Biochemist: Which surface of the target does the binder cover?

Structural biologist: A patch of helix and neighbouring loops, with the edge of a strand, on a bacterial phosphoheptose isomerase. The binder is a 67-residue minibinder that lays two helices against it.

Biochemist: The target sequence is: MKEIFQAELKSLIDLIQAIRSDELQAAADLIRKTPGKLIILGNGGSNGVASHMAEDYTNNFKPTLCFSDAAFMSCFANDFGWENAFQRWLQNFALPGDTLILISSSGASRNILNCAEWAIANGYPLISLSGFKPENPLRQLGDVRFYVESQSYKDVELMHAIILHTILEALIKSKTAQ

And the starting binder is: MSLEELQAELDRLNKKIRRLHIRLARAKAAGDGDGNEEEIKELYKELKEAIKEFKKVIKEYFEAVDQ

The predicted pose of the binder on its target:
Amino acid sequence: MKEIFQAELKSLIDLIQAIRSDELQAAADLIRKTPGKLIILGNGGSNGVASHMAEDYTNNFKPTLCFSDAAFMSCFANDFGWENAFQRWLQNFALPGDTLILISSSGASRNILNCAEWAIANGYPLISLSGFKPENPLRQLGDVRFYVESQSYKDVELMHAIILHTILEALIKSKTAQ
Amino acid sequence: MSLEELQAELDRLNKKIRRLHIRLARAKAAGDGDGNEEEIKELYKELKEAIKEFKKVIKEYFEAVDQ
């Protein structure tokens, strides 16, 4: 058990130390200047990250949505196909002035990439979070881009949560300093 | 094109599309009459072309890395 904990701890510390503070600041600045709400999207464990962060951001900074409703997901997947379901939901819930935060551990999830392409084409500011392969497609998209160099879903998801939490802490601290 | 060249094109097109949307929003907000119609029409044309090019480059990039 001790060796397992120390190996995981070292892995996470190395990943944390690779996060660039200028990218964290750029994301915080983008979110701070957002006149509308935030929308955070992801699949599986990244949907869990998105849902958790949507609650934290809403409680501490500004309204934030996540697409997690099973009725909407099943309906849109059935009517438009899984690859289009998230983008179709996004069309209905994104408003002028919103900022989008898109999460894909592989950076290759088709439904998330379709959202990214839609967001850019329609002029929405975009923050992307990816991992696995450094050349993944999602890493090439967005105004601010976070890449976690790991092939572990668990570590990538933990790191994406840390990134979004750190940004929120910066936003809270700038708010309380007024 | 190499992956590096495709990455550079994606960055260029992302910034171009962002700039065109900003210019379009400004033209619509300031345009209270016929004076802005030509600019708005030209911005939509440029935007449509840039989005089309962007989608082609994304597809080429995704195919190059999606094995």

What kind of evidence do we have?

Structural biologist: Every structure and every effect on binding here is computed by a predictive model, and none is measured.

Biochemist: The first round combines L10K, R18K and V65A in the binder. In helix 1, L10 rests against the target's Q140, while R18 hydrogen-bonds to the backbone of G123 and Y124 and forms a salt bridge with D143. In helix 2, V65 touches the target's E135 and P137. Is predicted binding better afterwards, or not?

Structural biologist: Not. It's far worse, and the model cannot place the binder reliably. Lysine keeps arginine's charge but lacks its broad hydrogen-bonding head, which may matter, though the other two mutations could equally be responsible. The starting design remains the current lead.

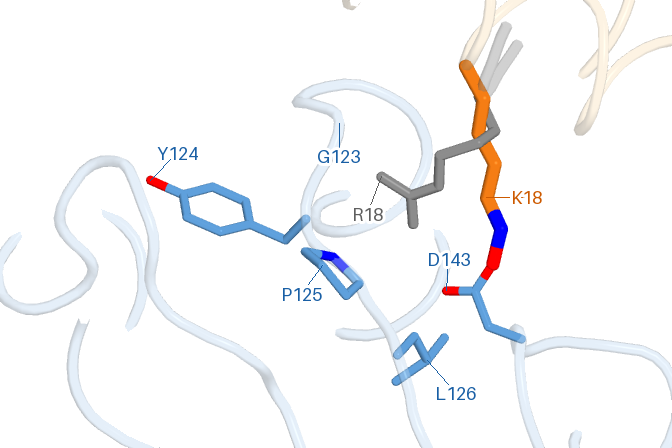
R18K near the target's G123, Y124 and D143, with the old side chain gray, the new one orange and target residues blue. Here and below, any dashes link polar atoms that lie close in one sampled model; the text follows the consensus of the predictions, so the two can differ.

Biochemist: The binder's F62, in helix 2, contacts the target's A108, R110, L113 and P137. What does F62I do to predicted affinity?

Structural biologist: Raises it, so F62I enters the current lead. Isoleucine touches only L113 and P137. A compact aliphatic group may fit this nonpolar spot more comfortably than a ring, even though it reaches less of the target.

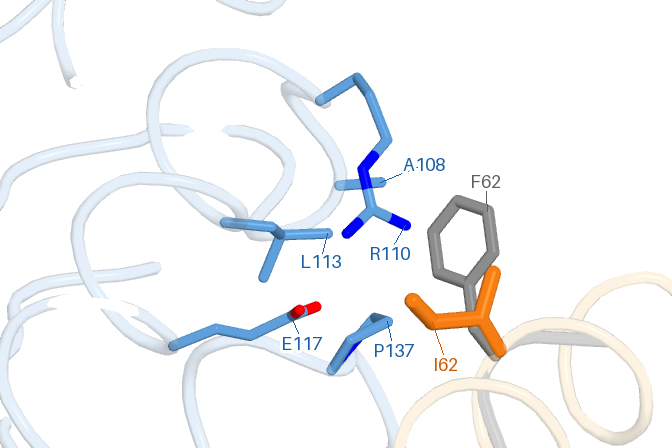
F62I with the target's A108, R110, L113 and P137.

Biochemist: Would R18L alone, replacing the binder arginine that engages the target's G123, Y124 and D143, change modelled binding from the current lead?

Structural biologist: Yes, it becomes much weaker, with no dependable binding arrangement. Leucine can neither donate side-chain hydrogen bonds nor pair with aspartate, so I infer that those polar links anchor the binder. R18 stays.

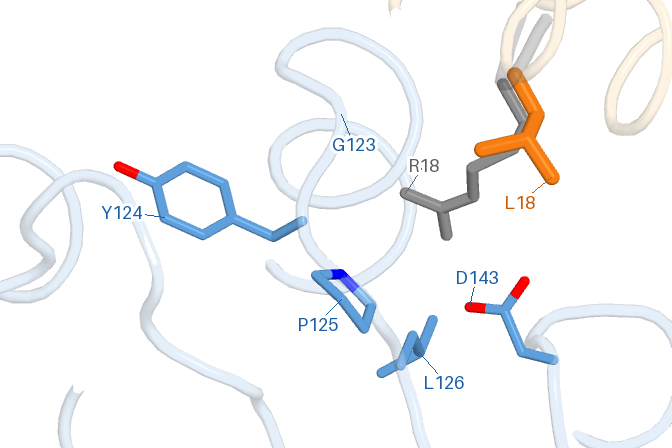
R18L, laid onto the earlier design's pose, by the target's G123, Y124 and D143.

Biochemist: R26, in the binder's helix 1, has no lasting contact with the target. Is R26A likely to hurt the interaction?

Structural biologist: No, the predicted interaction stays about the same. Alanine makes no contact either, as suits a position outside the interface. The current lead is unchanged.

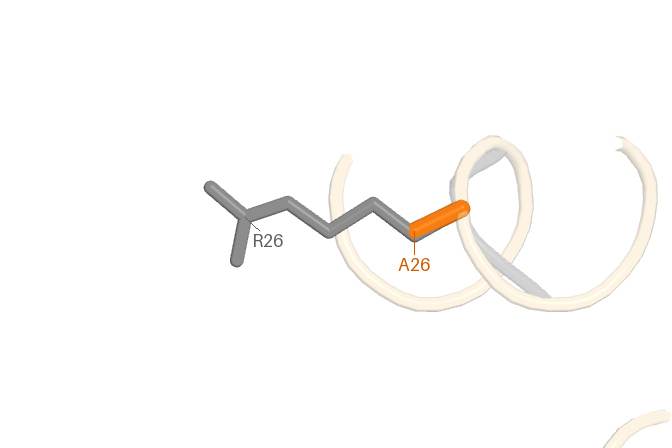
R26A, with no target residue close enough to be drawn.

Biochemist: K59, in the binder's helix 2, also lacks a consistent target contact. Is computed binding better after K59E?

Structural biologist: Not better; essentially unchanged. The glutamate forms a salt bridge with the target's R110 but also sits near its negatively charged E117. Attraction and repulsion may cancel, and the mutation is not kept.

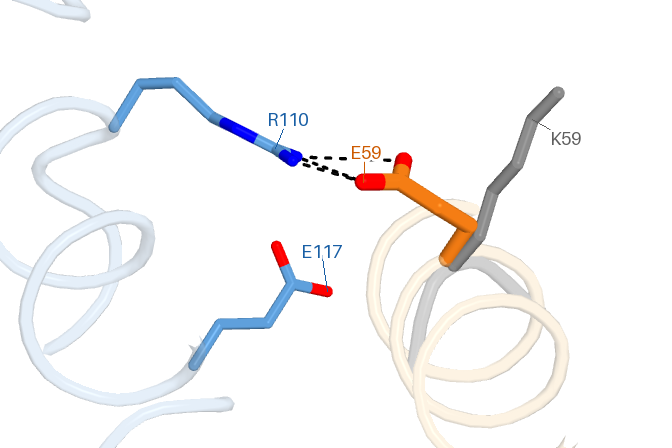
K59E with the target's R110 and E117.

Biochemist: One turn back along that helix, K55 has no regular partner on the target. What does K55S do to predicted affinity?

Structural biologist: Nothing meaningful. Serine hydrogen-bonds to the target's E117, but such a bond may gain little over the ones both groups make with water. The current lead keeps K55.

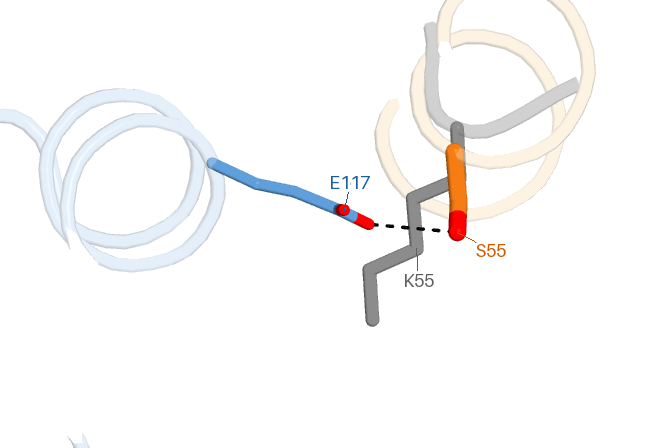
K55S beside the target's E117.

Biochemist: This round brings Q7D, I17L and I58V. The binder's Q7 and I17, in helix 1, touch the target's Q140 and I120 respectively, and I58, in helix 2, lies against E117 and L141. Would the modelled binding differ?

Structural biologist: Yes, it's far weaker, and no convincing complex emerges, so all three are dropped. Aspartate adds charge near the target's E135, leucine changes the shape facing I120, and valine shortens the reach to L141. Any of these might contribute.

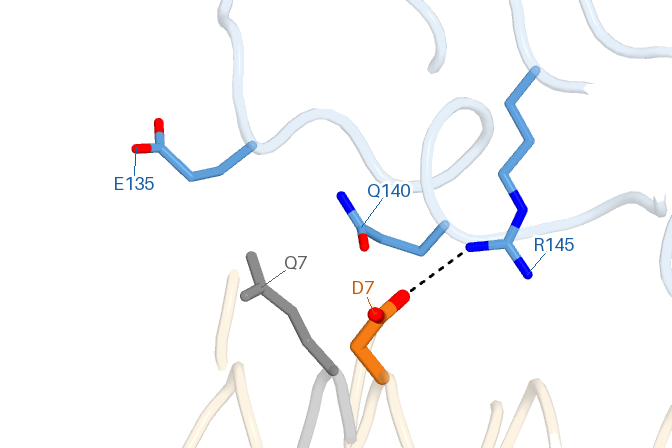
Q7D with the target's E135, Q140 and R145.

Biochemist: Now take K15R, E39R and I58L. The binder's K15 in helix 1 and E39 in helix 2 have no persistent target contacts, while I58 meets E117 and L141. Is this set likely to hurt?

Structural biologist: No, it's predicted to help, and all three join the current lead. Neither arginine engages the target. L58 keeps the same partners, and the binder's K55 now leans on E117. Leucine may seat the helix better, but the charge change at 39 could matter too, so no single mutation earns the credit.

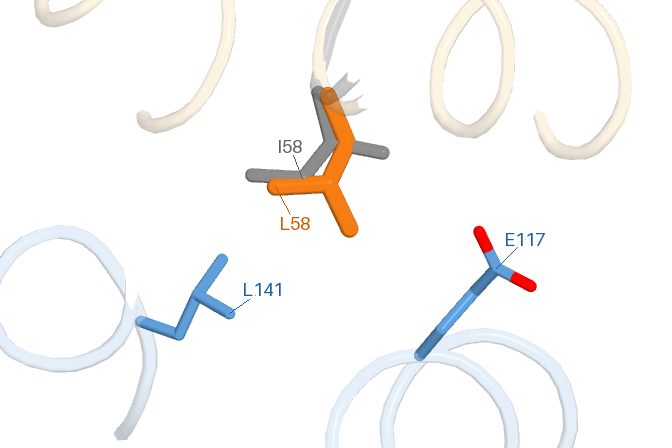
I58L with the target's E117 and L141.

Biochemist: With the binder's K55 now against the target's E117, is predicted binding better after K55H, or not?

Structural biologist: Not. It's worse, so K55 stays. Histidine only grazes E117, and the binder loses contacts from L3 to the target's E135 and from N14 to I120. A shorter, mostly neutral ring probably suits the glutamate less well than a flexible, positive lysine.

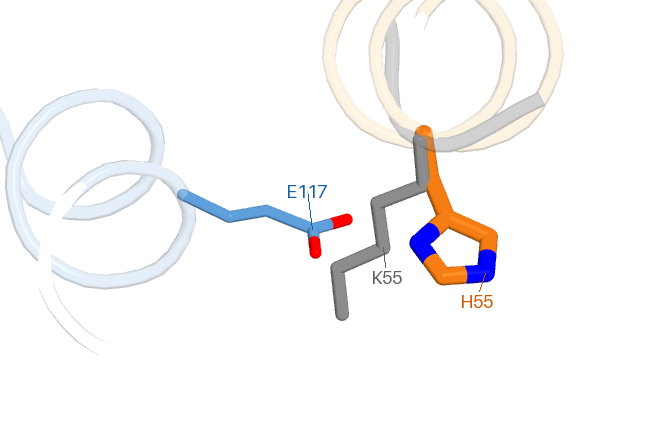
K55H beside the target's E117.

Biochemist: And what does K55L, replacing that same lysine next to E117, do to computed affinity?

Structural biologist: Lowers it, and the current lead stands. Leucine still touches E117, but the binder's N14, I17 and F54 lose contact with the target's I120, A121 and E117 respectively. Touching the glutamate seems insufficient, and positive charge may help. Serine was tolerated before K55 made this contact, so the preference probably depends on the surrounding design.

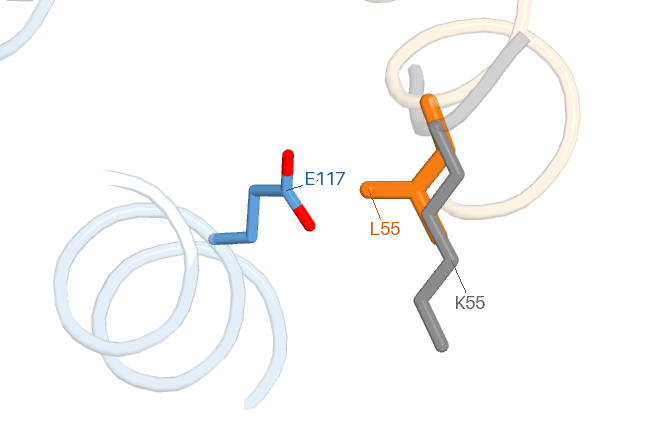
K55L beside the target's E117.

Biochemist: The binder's N14, in helix 1, sits against the target's I120. Would N14Q bind any differently in the model?

Structural biologist: Yes, more strongly, and it becomes the current lead. Glutamine keeps I120, adds L141 and hydrogen-bonds to the backbone of the target's Q140 and G142. Its extra methylene presumably brings the amide within reach of that loop. The binder's L10 also picks up contact with Q140, while Q7 loses a hydrogen bond to Q140 and I17 loses contact with A121.

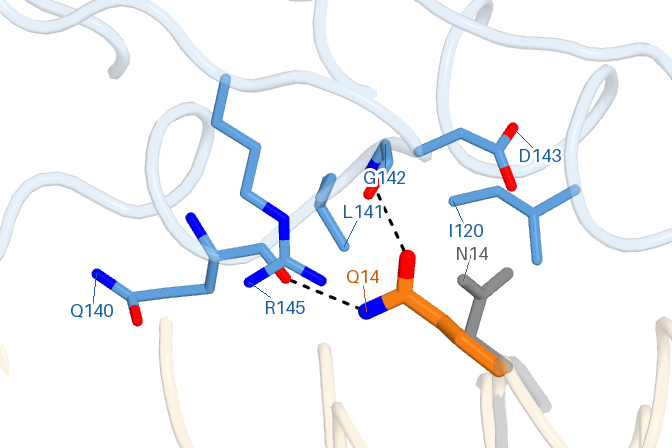
N14Q with the target's I120, Q140, L141 and G142.

Biochemist: The binder's Q7 still rests on the target's Q140. Is Q7A likely to weaken the interaction?

Structural biologist: No, predicted binding stays about level. Alanine hardly reaches Q140, which suggests that this contact contributes little. With no gain, Q7 is retained.

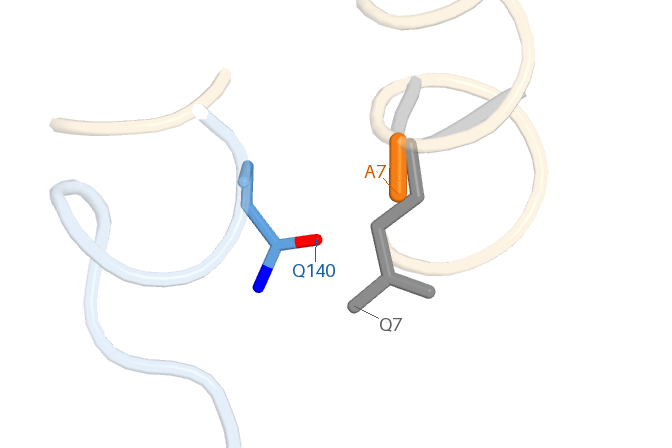
Q7A beside the target's Q140.

Biochemist: Next come H21T, I51W and Y61R. The binder's H21, in helix 1, hydrogen-bonds to the target backbone at A121 and G123 and touches N122. In helix 2, I51 contacts A121, while Y61 lies along E135, P137 and Q140, hydrogen-bonding to Q140 and the E135 backbone. Is modelled binding better?

Structural biologist: No, far worse, and the binder's placement becomes uncertain. Threonine may be too short, tryptophan too bulky, or arginine a poor substitute for a ring against proline. These possibilities cannot be separated, and none of the mutations is kept.

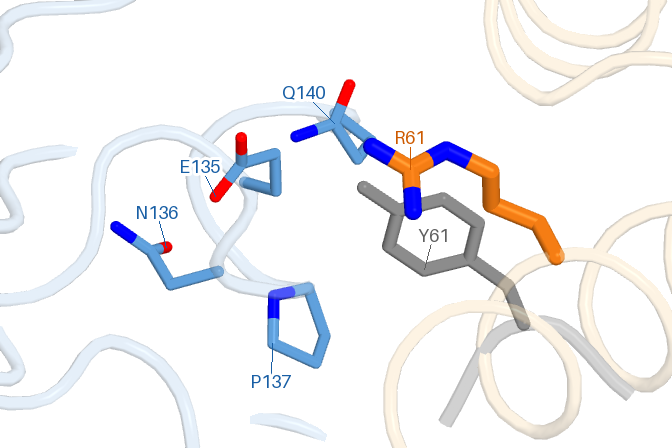
Y61R with the target's E135, P137 and Q140.

Biochemist: The binder's F54, in helix 2, covers the target's E117, I120 and L141. What does F54M do to predicted affinity?

Structural biologist: It holds steady. Methionine keeps E117 and I120 but loses L141, and the binder's L10 slips off Q140. A flexible hydrophobic chain apparently does enough here, though the current lead retains F54.

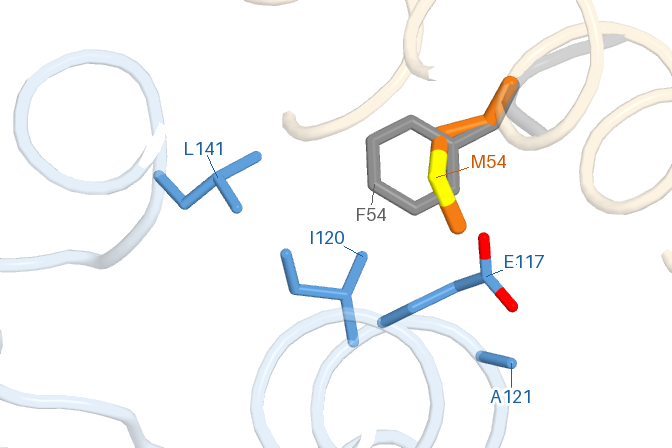
F54M with the target's E117, I120 and L141.

Biochemist: Consider Q7R, F54H and L58Y together. The binder's Q7 touches the target's Q140, F54 meets E117, I120 and L141, and L58 meets E117 and L141. Would computed binding differ from the current lead?

Structural biologist: Yes, it's weaker, so they are left out. R7 still touches Q140. H54 hydrogen-bonds to E117 and keeps I120 and L141, while Y58 contacts P137 and L141 and hydrogen-bonds to the P137 backbone. However, the binder's Q14 loses L141 and its bond to the Q140 backbone. Polar rings may unsettle this hydrophobic patch, but no mutation is isolated.

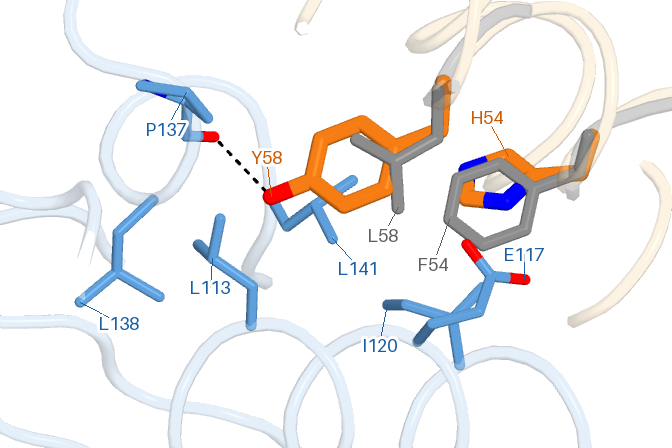
L58Y and F54H with the target's E117, I120, P137 and L141.

Biochemist: Which design comes out best overall?

Structural biologist: The one carrying N14Q, K15R, E39R, I58L and F62I. It is predicted to bind far better than the start, with a confidently modelled interface. Its sequence is: MSLEELQAELDRLQRKIRRLHIRLARAKAAGDGDGNEERIKELYKELKEAIKEFKKVLKEYIEAVDQ

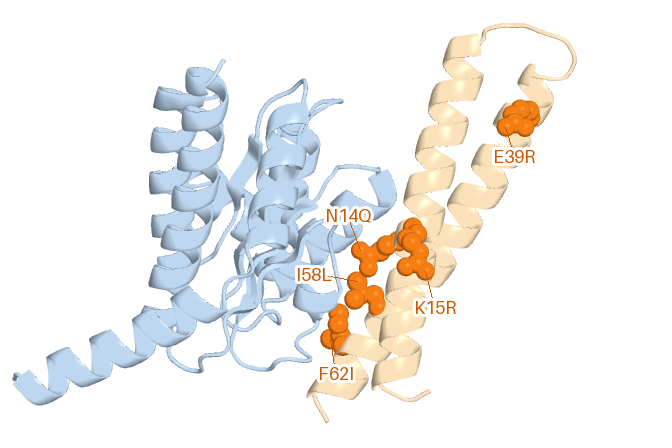
The final complex, with the target pale blue, the binder pale orange and side chains that differ from the start as orange spheres.

Biochemist: So what does this target want from a binder?

Structural biologist: The predictions favor hydrophobic packing alongside polar groups that reach the target's loop backbone. On the binder, that means arginine at 18 for G123, Y124 and D143, glutamine at 14 for Q140 and G142, and isoleucine at 62 for L113 and P137. Phenylalanine or methionine at 54 covers I120, and leucine at 58 covers L141, although it arrived with other mutations. Lysine suits 55, beside E117.

The binder's D11, paired with the target's R145, and its L10, I17, H21, I51, Y61 and V65 complete most of the interface, but their individual importance is untested. Positions 7 and 26 tolerate alanine.

The predictions argue against leucine at 18, histidine or leucine at 55, and, less certainly, polar rings at 54 and 58. They also warn against replacing several interface residues at once, or assuming that an extra hydrogen bond or salt bridge will improve binding.